The target is a bacterial Rrf2 family transcriptional regulator: MKISRASDYAIRGLVYMAKKPAGSICFVKDIAKNTDSPASFMSKIFQSLAKSGLVHSFIGTKGGFTFNIPPENITIKMIVEIIDGPVVLNRCVVNKSSCRNVGNCDVHFMWADIQKMLTKALSSYSIADFASNTHKNKLSEYDLNFS

The starting antibody Fv, with its heavy chain (HC) and light chain (LC) each numbered sequentially, is: VH: DVQLQESGPSLVKPSQTLSLTCSVTGDSITSGIWSWIRKFPGNRLEYMGYVILYGSTYYNPSLKSRISITRDTSKNQYYLDLNSVTTEDTATYYCANYGFDYWGQGTLVTVSA VL: DIVLTQSPATLSVTPGNSVSLSCRASQSVSIHLHWYQQKSHESPRLLIKYASELESGIPSRFSGSGSGTDFTLSINSVETEDFGMYFCQQTFSANSTFGGGTKLEIK

Predicted complex (target, then binder):
């Protein structure tokens, strides 16, 4: 599973907004500039976020957005779901009849368990966590050794 | 055009679970944020919580141990369960989207023995 | 919780006159304040969102102003269909709250 480029930029854009004073209106050109993303790409992403209800888009402002859902309630899972759709490892987890066509019930239970762990992990991070120093404490709990 | 309609019992006994259904037409419940709000006698409104997309929820902290909001995307419905009710839960219950531009008609639920 | 205090509790007005309804927040809610009308036996109707944005389909005699802690709903030349309850709501905090309401009634 790979987080899409659009989901990655959505997360970065929302973190930028969350670092601003609460209730701030942020413009797409400033969001794009401060996240090193093309303004047109960021604009499409934020229109999707507005359509979903996570942010509010002000009519008559030049791409101004504010949080509609407070950033402490916006989880990484929600963002990925808005941009990429449901977080699913494979079809077997979503449709039990696919297990009979691909593998046995024992394999299905393994994938279902891993799916629950992934969902729990993505739900454990909010946008507000990355706008404050508390995110450093969460990162220190992981030993990321790729050697 | 989006329309919401509450349904469920009008009378619930204390200590039981209050269960309501919101039926949504004109839009998919997977495309927005869907809420429950209640209005007590005396015109006090209370935001209860929401469900979004594929099941993520928010609950008012004053209700968090008693409330559950779920959905069934195949029926385009979402639900309120409020456990262990008392007479203080007597209210008119509304479903609404989170933008609050679409509301159901409201349903009065009375909690009494 | 952020407390929203609406005043006056009741406002009597002759149709054709203009009125202003107040909503005061216990702490700043920036522009995240919304106004609703609720008539007897009806659900709430969104009038103004984000302090000053008029909702589609709402008559232009309604307007909103303010930011931070002090907000006003204005009705220019009140019509008979405008009588009912008016509520403010903040969505600034995760725990959204409503004001206690102002009843607008015929004088």
């Amino acid at each position: 599973m790979k987080i899409s480029r659009a989901s990655d930029y959505a997360i970065r854009g929302l973190v930028y907004m969350a670092k601003k004073p609460a209730g701030s209106i942020c413009f797409v050109k400033d969001i794009a500039k401060n996240t090193d993303s093309p303004a047109s790409f960021m604009s499409k992403i934020f229109q999707s976020l507005a359509k979903s209800g996570l942010v509010h888009s002000f009519i008559g402002t030049k791409g101004g957005f504010t949080f509609n859902i407070p950033p402490e309630n916006i989880t990484i899972k929600m963002i990925v779901e808005i941009i990429d759709g449901p977080v699913v490892l494979n079809r077997c987890v979503v449709n039990k009849s696919s297990c009979r066509n691909v593998g046995n019930c024992d394999v299905h239970f393994m994938w279902a368990d891993i799916q629950k762990m992934l969902t729990k992990a993505l739900s454990s991070y909010s946008i507000a966590d990355f706008a404050s120093n508390t995110h450093k404490n969460k990162l220190s709990e992981y030993d990321l050794n790729f050697s | 055009d989006v329309q919401l309609q509450e349904s469920g019992p009008s009378l619930v006994k204390p200590s039981q679970t209050l269960s309501l259904t919101c039926s949504v037409t004109g839009d998919s419940i997977t495309s927005g944020i869907w809420s429950w709000i209640r209005k007590f006698p005396g015109n006090r409104l209370e935001y209860m919580g929401y469900v979004i997309l594929y099941g993520s929820t928010y609950y008012n902290p004053s209700l968090k141990s008693r409330i559950s909001i779920t959905r069934d995307t195949s029926k385009n419905q979402y639900y309120l369960d409020l456990n262990s009710v008392t007479t203080e839960d007597t209210a008119t219950y509304y479903c609404a989207n989170y933008g609050f531009d679409y509301w159901g008609q409201g349903t009065l639920v009375t909690v009494s023995a | 919780d952020i407390v929203l205090t609406q005043s006056p509790a009741t406002l009597s007005v002759t149709p054709g006159n203009s009125v202003s309804l107040s909503c005061r927040a216990s702490q700043s809610v920036s522009i995240h304040l919304h106004w609703y009308q609720q008539k007897s036996h009806e659900s709430p109707r969104l009038l103004i969102k984000y302090a000053s944005e008029l909702e589609s389909g709402i008559p232009s005699r309604f307007s909103g102003s303010g930011s931070g802690t002090d907000f006003t709903l204005s009705i220019n030349s009140v019509e008979t269909e405008d009588f009912g309850m008016y509520f403010c709501q903040q969505t600034f905090s995760a725990n959204s709250t409503f004001g206690g309401g102002t009843k607008l009634e015929i004088k």

All structures and binding effects described here come from a model, not from experiments.

What happens with Y to W at HC position 54 and Y to L at LC position 50? Predicted affinity is much lower, so the starting design remains the parent. In it, HC Y54 rests against target E81 and P86, while LC Y50 covers target H56, F58 and T66 and hydrogen bonds to N68. The mutant cannot be placed reliably on the target. Tryptophan may be too large, or leucine a poor substitute for a flat ring.

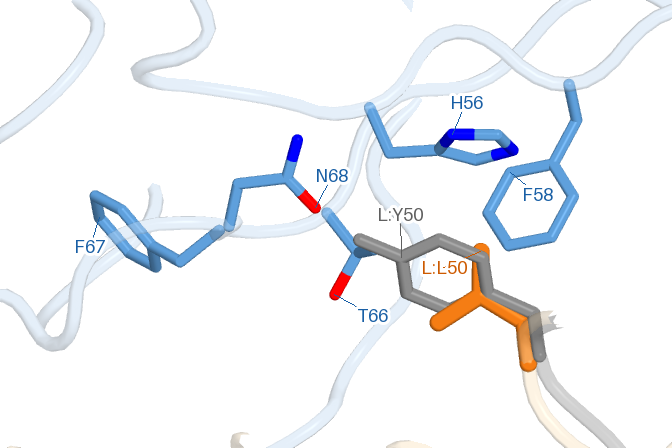
LC Y to L at position 50 near target H56, F58, T66 and N68, with the old side chain gray, the new one orange and the target's residues blue. Dashes in these pictures mark polar contacts in a single prediction; the description keeps to bonds found in a majority of the models.

How about S to E at LC position 30 with Y to M at LC position 50? Again predicted affinity is far lower, and the binding mode is uncertain. LC S30 donates a hydrogen bond to the backbone of target G23, which a charged glutamate cannot do, and flexible methionine lacks tyrosine's ring. Either loss could be responsible.

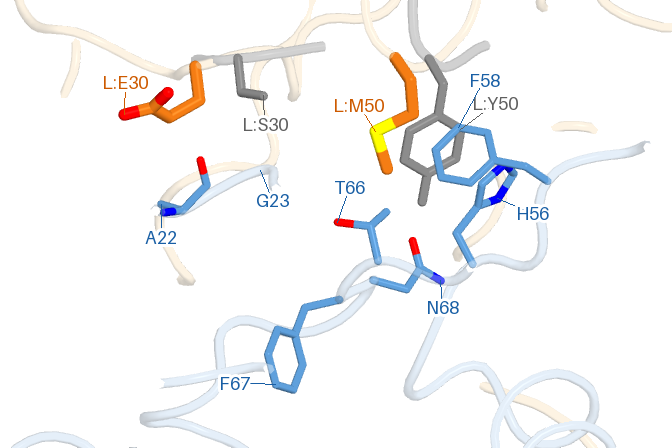
LC S to E at position 30 and Y to M at position 50, with target G23, H56, F58 and T66.

What do H to L at LC position 32 and E to L at LC position 53 do? They leave predicted affinity much lower. In the parent, LC H32 hydrogen bonds to target T66, and LC E53 to target H56. Leucine can make neither bond: LC L32 only grazes target G23, and LC L53 leans on target F58. LC K49 also loses its contact with target H56. One new hydrophobic contact apparently cannot repay these losses.

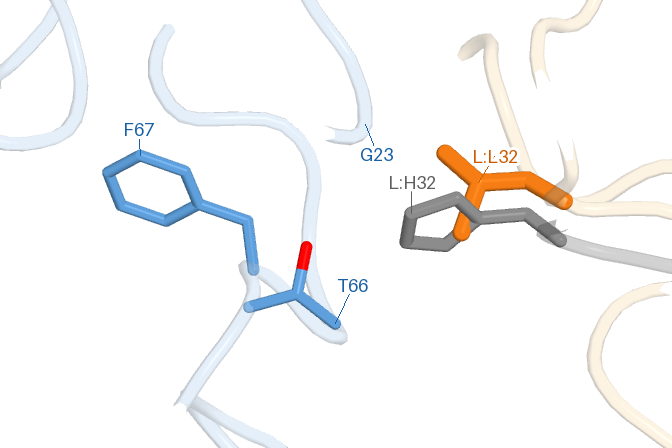
LC H to L at position 32, with target G23, T66 and F67.

Next, what about HC I to W at position 33, L to V at 53 and S to M at 56, plus LC T to L at 91? This mutant has far lower predicted affinity and no dependable placement. HC I33 normally nestles against target G53 and I69, and HC L53 against target I82, while the other two positions are marginal contacts. Three of the replacements add bulk, so crowding is plausible, though none is tested alone.

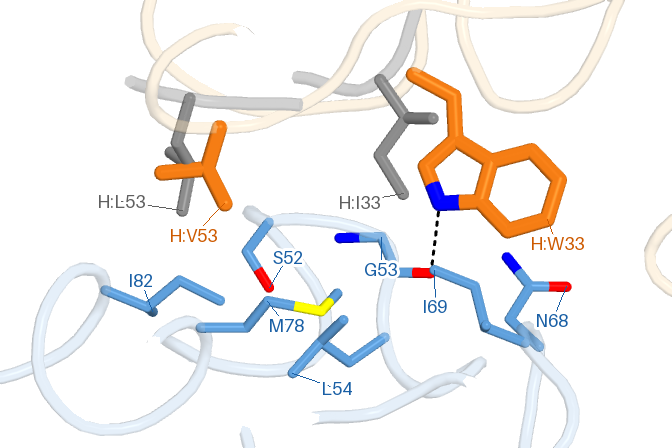
HC I to W at position 33 and L to V at position 53, with target G53, I69 and I82.

How does the HC respond to Y to L at position 50 and Y to S at position 54? Predicted affinity is much lower, and the model finds no convincing complex. HC Y50 lies against target I69, and HC Y54 against target E81 and P86. Removing both rings probably gives up too much contact surface.

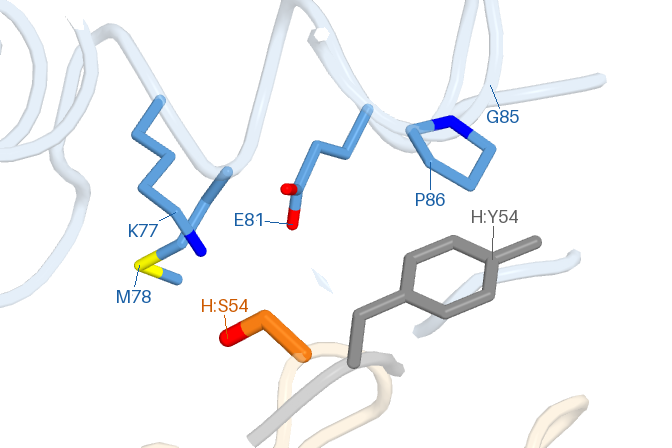
HC Y to S at position 54, with target E81, G85 and P86.

What follows from HC I to L at position 33, Y to I at 50 and Y to F at 98, with LC A to G at 94? Predicted affinity is lower. HC L33 and F98 keep their predecessors' contacts around target I69, but HC I50 hardly reaches that residue. New hydrogen bonds join the LC G94 backbone to target E72 and N73, and HC S56 to target K77. The weakened contact at HC position 50 may outweigh them.

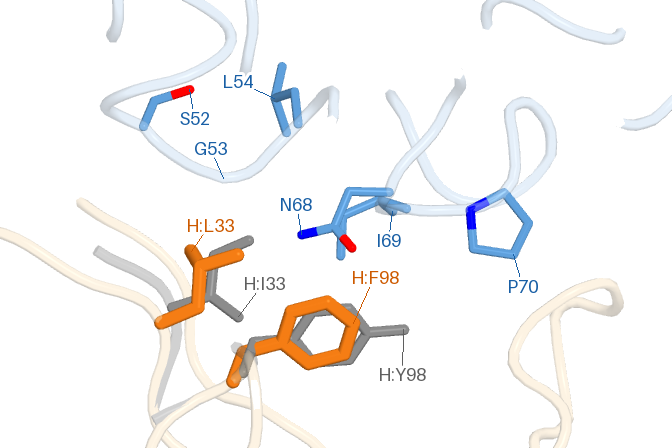
HC I to L at position 33 and Y to F at position 98, with target G53, N68 and I69.

And Y to P at LC position 50 with A to I at LC position 94? The result is far lower predicted affinity, with no trustworthy structure. Proline removes the ring from target H56, F58 and T66 and constrains the loop's backbone. Isoleucine adds bulk where alanine only brushes target P70 and N73. The lost ring is a recurring suspect.

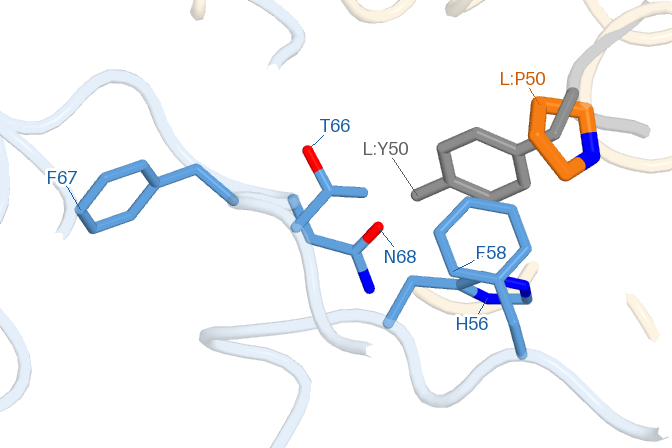
LC Y to P at position 50, with target H56, F58, T66 and N68.

What comes of HC I to L at position 52, Y to F at 54 and S to T at 56, with LC F to Y at 92? Predicted affinity is much lower, and the binder's position is unresolved. In the parent, HC I52 meets target M78 and LC F92 meets target A22. All four replacements are chemically conservative, and the contacts do not explain so large a drop.

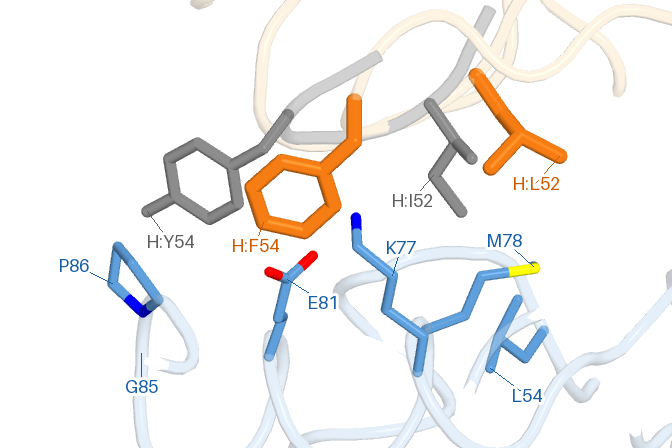
HC Y to F at position 54 and I to L at position 52, with target M78, E81 and P86.

What about S to D at HC position 56 and A to S at LC position 94? Predicted affinity is higher, and this mutant becomes the parent. Both positions previously made only glancing contact. HC D56 now forms a salt bridge with target K77, although it also lies near the like charge of target E81. LC S94 hydrogen bonds to target E72 and N73. Both replacements give polar target residues a partner, and either could supply the gain.

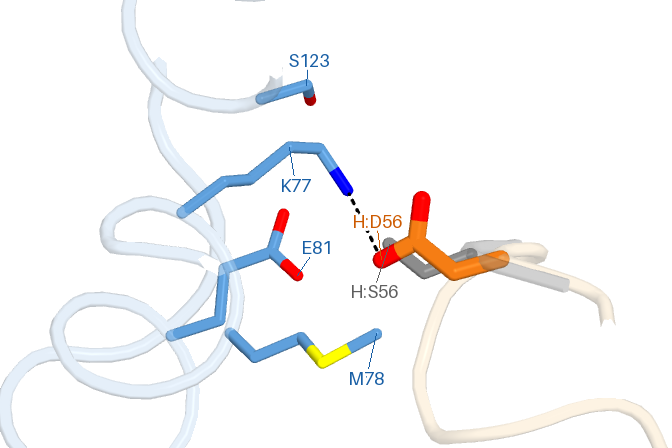
HC S to D at position 56, with target K77, M78 and E81.

How do L to G at HC position 53 and Y to F at LC position 50 fare? The pair gives higher predicted affinity and is carried forward as the parent. Glycine gives up the contact with target I82. Phenylalanine loses the hydrogen bond to target N68 but still covers H56, F58 and T66. Set beside the leucine, methionine and proline mutants, this suggests that the ring matters more than its hydroxyl. The gain itself is not evident from the contacts.

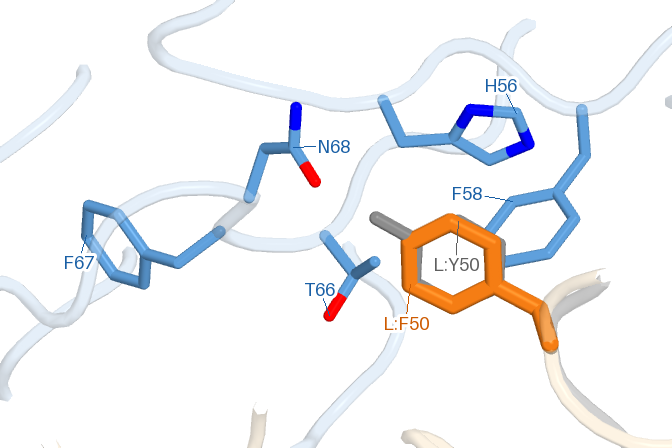
LC Y to F at position 50, with target H56, F58, T66 and N68.

What happens with H to R at LC position 32 and S to R at LC position 94? Predicted affinity ends up far lower, and the parent stays. LC R32 keeps histidine's hydrogen bond to the backbone of target F67, but trades contact with G23 for contact with F67. LC R94 touches target N73 without serine's hydrogen bonds. LC I31 also loses hold of target I25 and F58, so the long side chains may be displacing a neighbor.

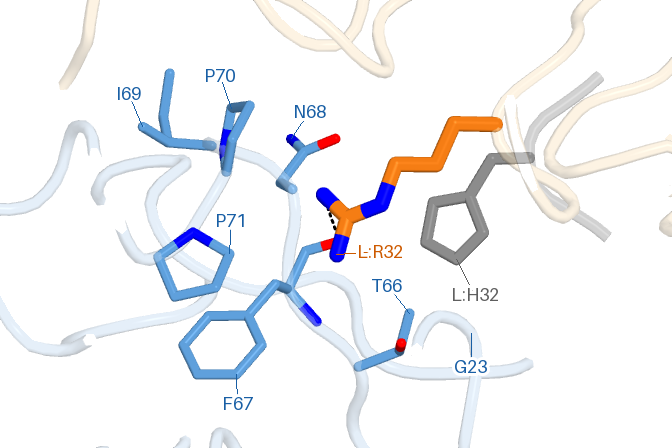
LC H to R at position 32, with target G23, T66 and F67.

What is the effect of HC I to M at position 52, Y to S at 98 and D to E at 101, with LC N to P at 95? Predicted affinity is higher, making this the new parent. HC M52 keeps the contact with target M78. HC S98 only skims target S52, G53 and N68, where tyrosine pressed against N68 and I69, and LC S94 loses its bond to target E72. HC E101 and LC P95 make no lasting target contact. A better methionine fit or a change in loop shape might help, but the contacts give no clear reason.

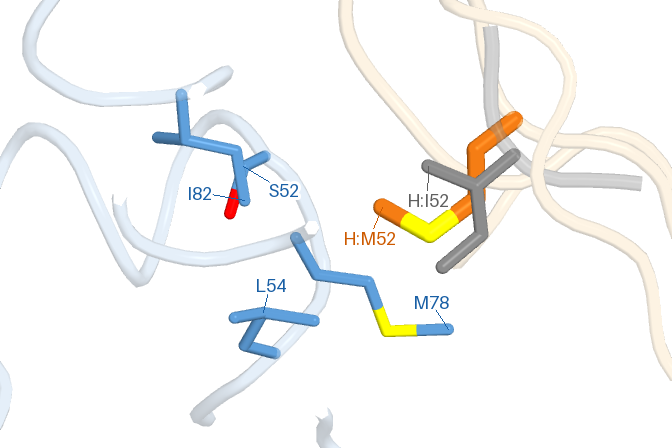
HC I to M at position 52, with target L54, M78 and I82.

How about G to P at HC position 32 with Y to R at HC position 54? This combination has lower predicted affinity than the parent. Proline, like glycine, just grazes target K51 and S52. Arginine keeps the contact with target P86 but loses the one with E81, and forms no salt bridge despite their opposite charges. HC I33 gains a backbone hydrogen bond to target S52, and HC M52 reaches target L54, but these seemingly do not offset the lost ring or the stiffer loop.

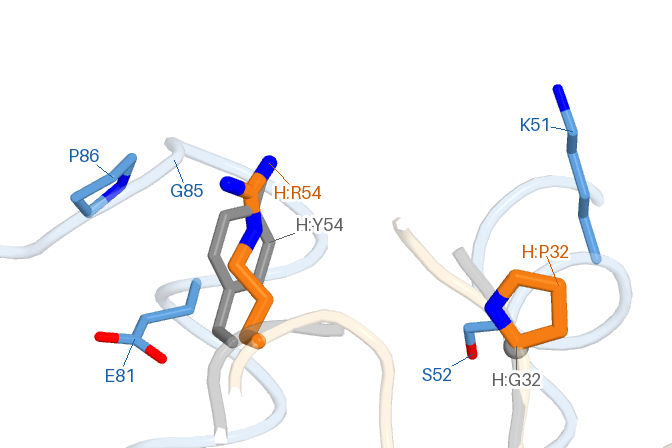
HC Y to R at position 54 and G to P at position 32, with target K51, S52, E81 and P86.

What do E to G at LC position 53 and S to Y at LC position 94 bring? Predicted affinity is about unchanged, and the parent is kept. Hydrogen bonds to target H56 and N73 disappear, while LC Y94 settles against target I69 and P70, and HC S31 bonds to the backbone of target K51. The gains and losses may simply cancel.

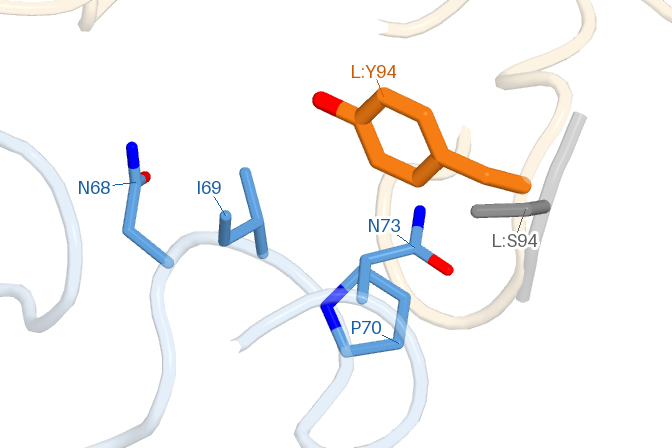
LC S to Y at position 94, with target I69, P70 and N73.

And what of Y to V at HC position 50 with Y to I at HC position 58? Predicted affinity comes out lower, so neither is kept. HC I58 makes fuller contact with target N73 than tyrosine does and adds M78, but HC V50 no longer reaches target I69. Together with the leucine and isoleucine mutants, this suggests that HC position 50 needs tyrosine's reach.

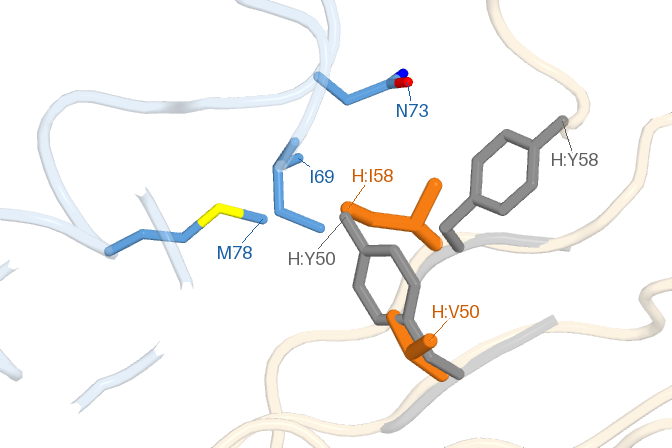
HC Y to V at position 50 and Y to I at position 58, with target I69, N73 and M78.

The best design therefore carries HC M52, G53, D56, S98 and E101 with LC F50, S94 and P95. Its predicted affinity is much higher than the starting design's, and its interface is modelled with confidence: VH: DVQLQESGPSLVKPSQTLSLTCSVTGDSITSGIWSWIRKFPGNRLEYMGYVMGYGDTYYNPSLKSRISITRDTSKNQYYLDLNSVTTEDTATYYCANSGFEYWGQGTLVTVSA VL: DIVLTQSPATLSVTPGNSVSLSCRASQSVSIHLHWYQQKSHESPRLLIKFASELESGIPSRFSGSGSGTDFTLSINSVETEDFGMYFCQQTFSSPSTFGGGTKLEIK

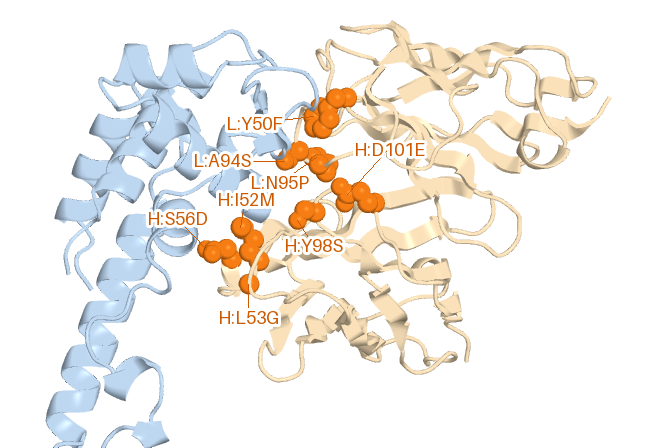
The whole final complex, with the target pale blue, the binder pale orange and the side chains that differ from the start as orange spheres.

What does this target want from a binder? Since every mutant combines replacements, preferences at single positions are inferences. The predictions favor aromatic rings at three sites: LC F50 over target H56, F58 and T66, HC Y50 against target I69, and HC Y54 against target E81 and P86. Hydrophobic side chains support them, with HC I33 at target G53 and I69, HC M52 at target M78, LC I31 at target I25 and F58, and LC F92 at target A22.

Among polar contacts, the predictions favor an acid at HC position 56 facing target K77, and histidine at LC position 32 bonding to target T66 and the F67 backbone. LC E53 and S94 bond to target H56 and N73, though these can be traded for other contacts, and small residues suffice at HC positions 53 and 98. The predictions argue against aliphatic residues at position 50 of either chain, leucine or arginine at LC position 32, and replacing HC Y54.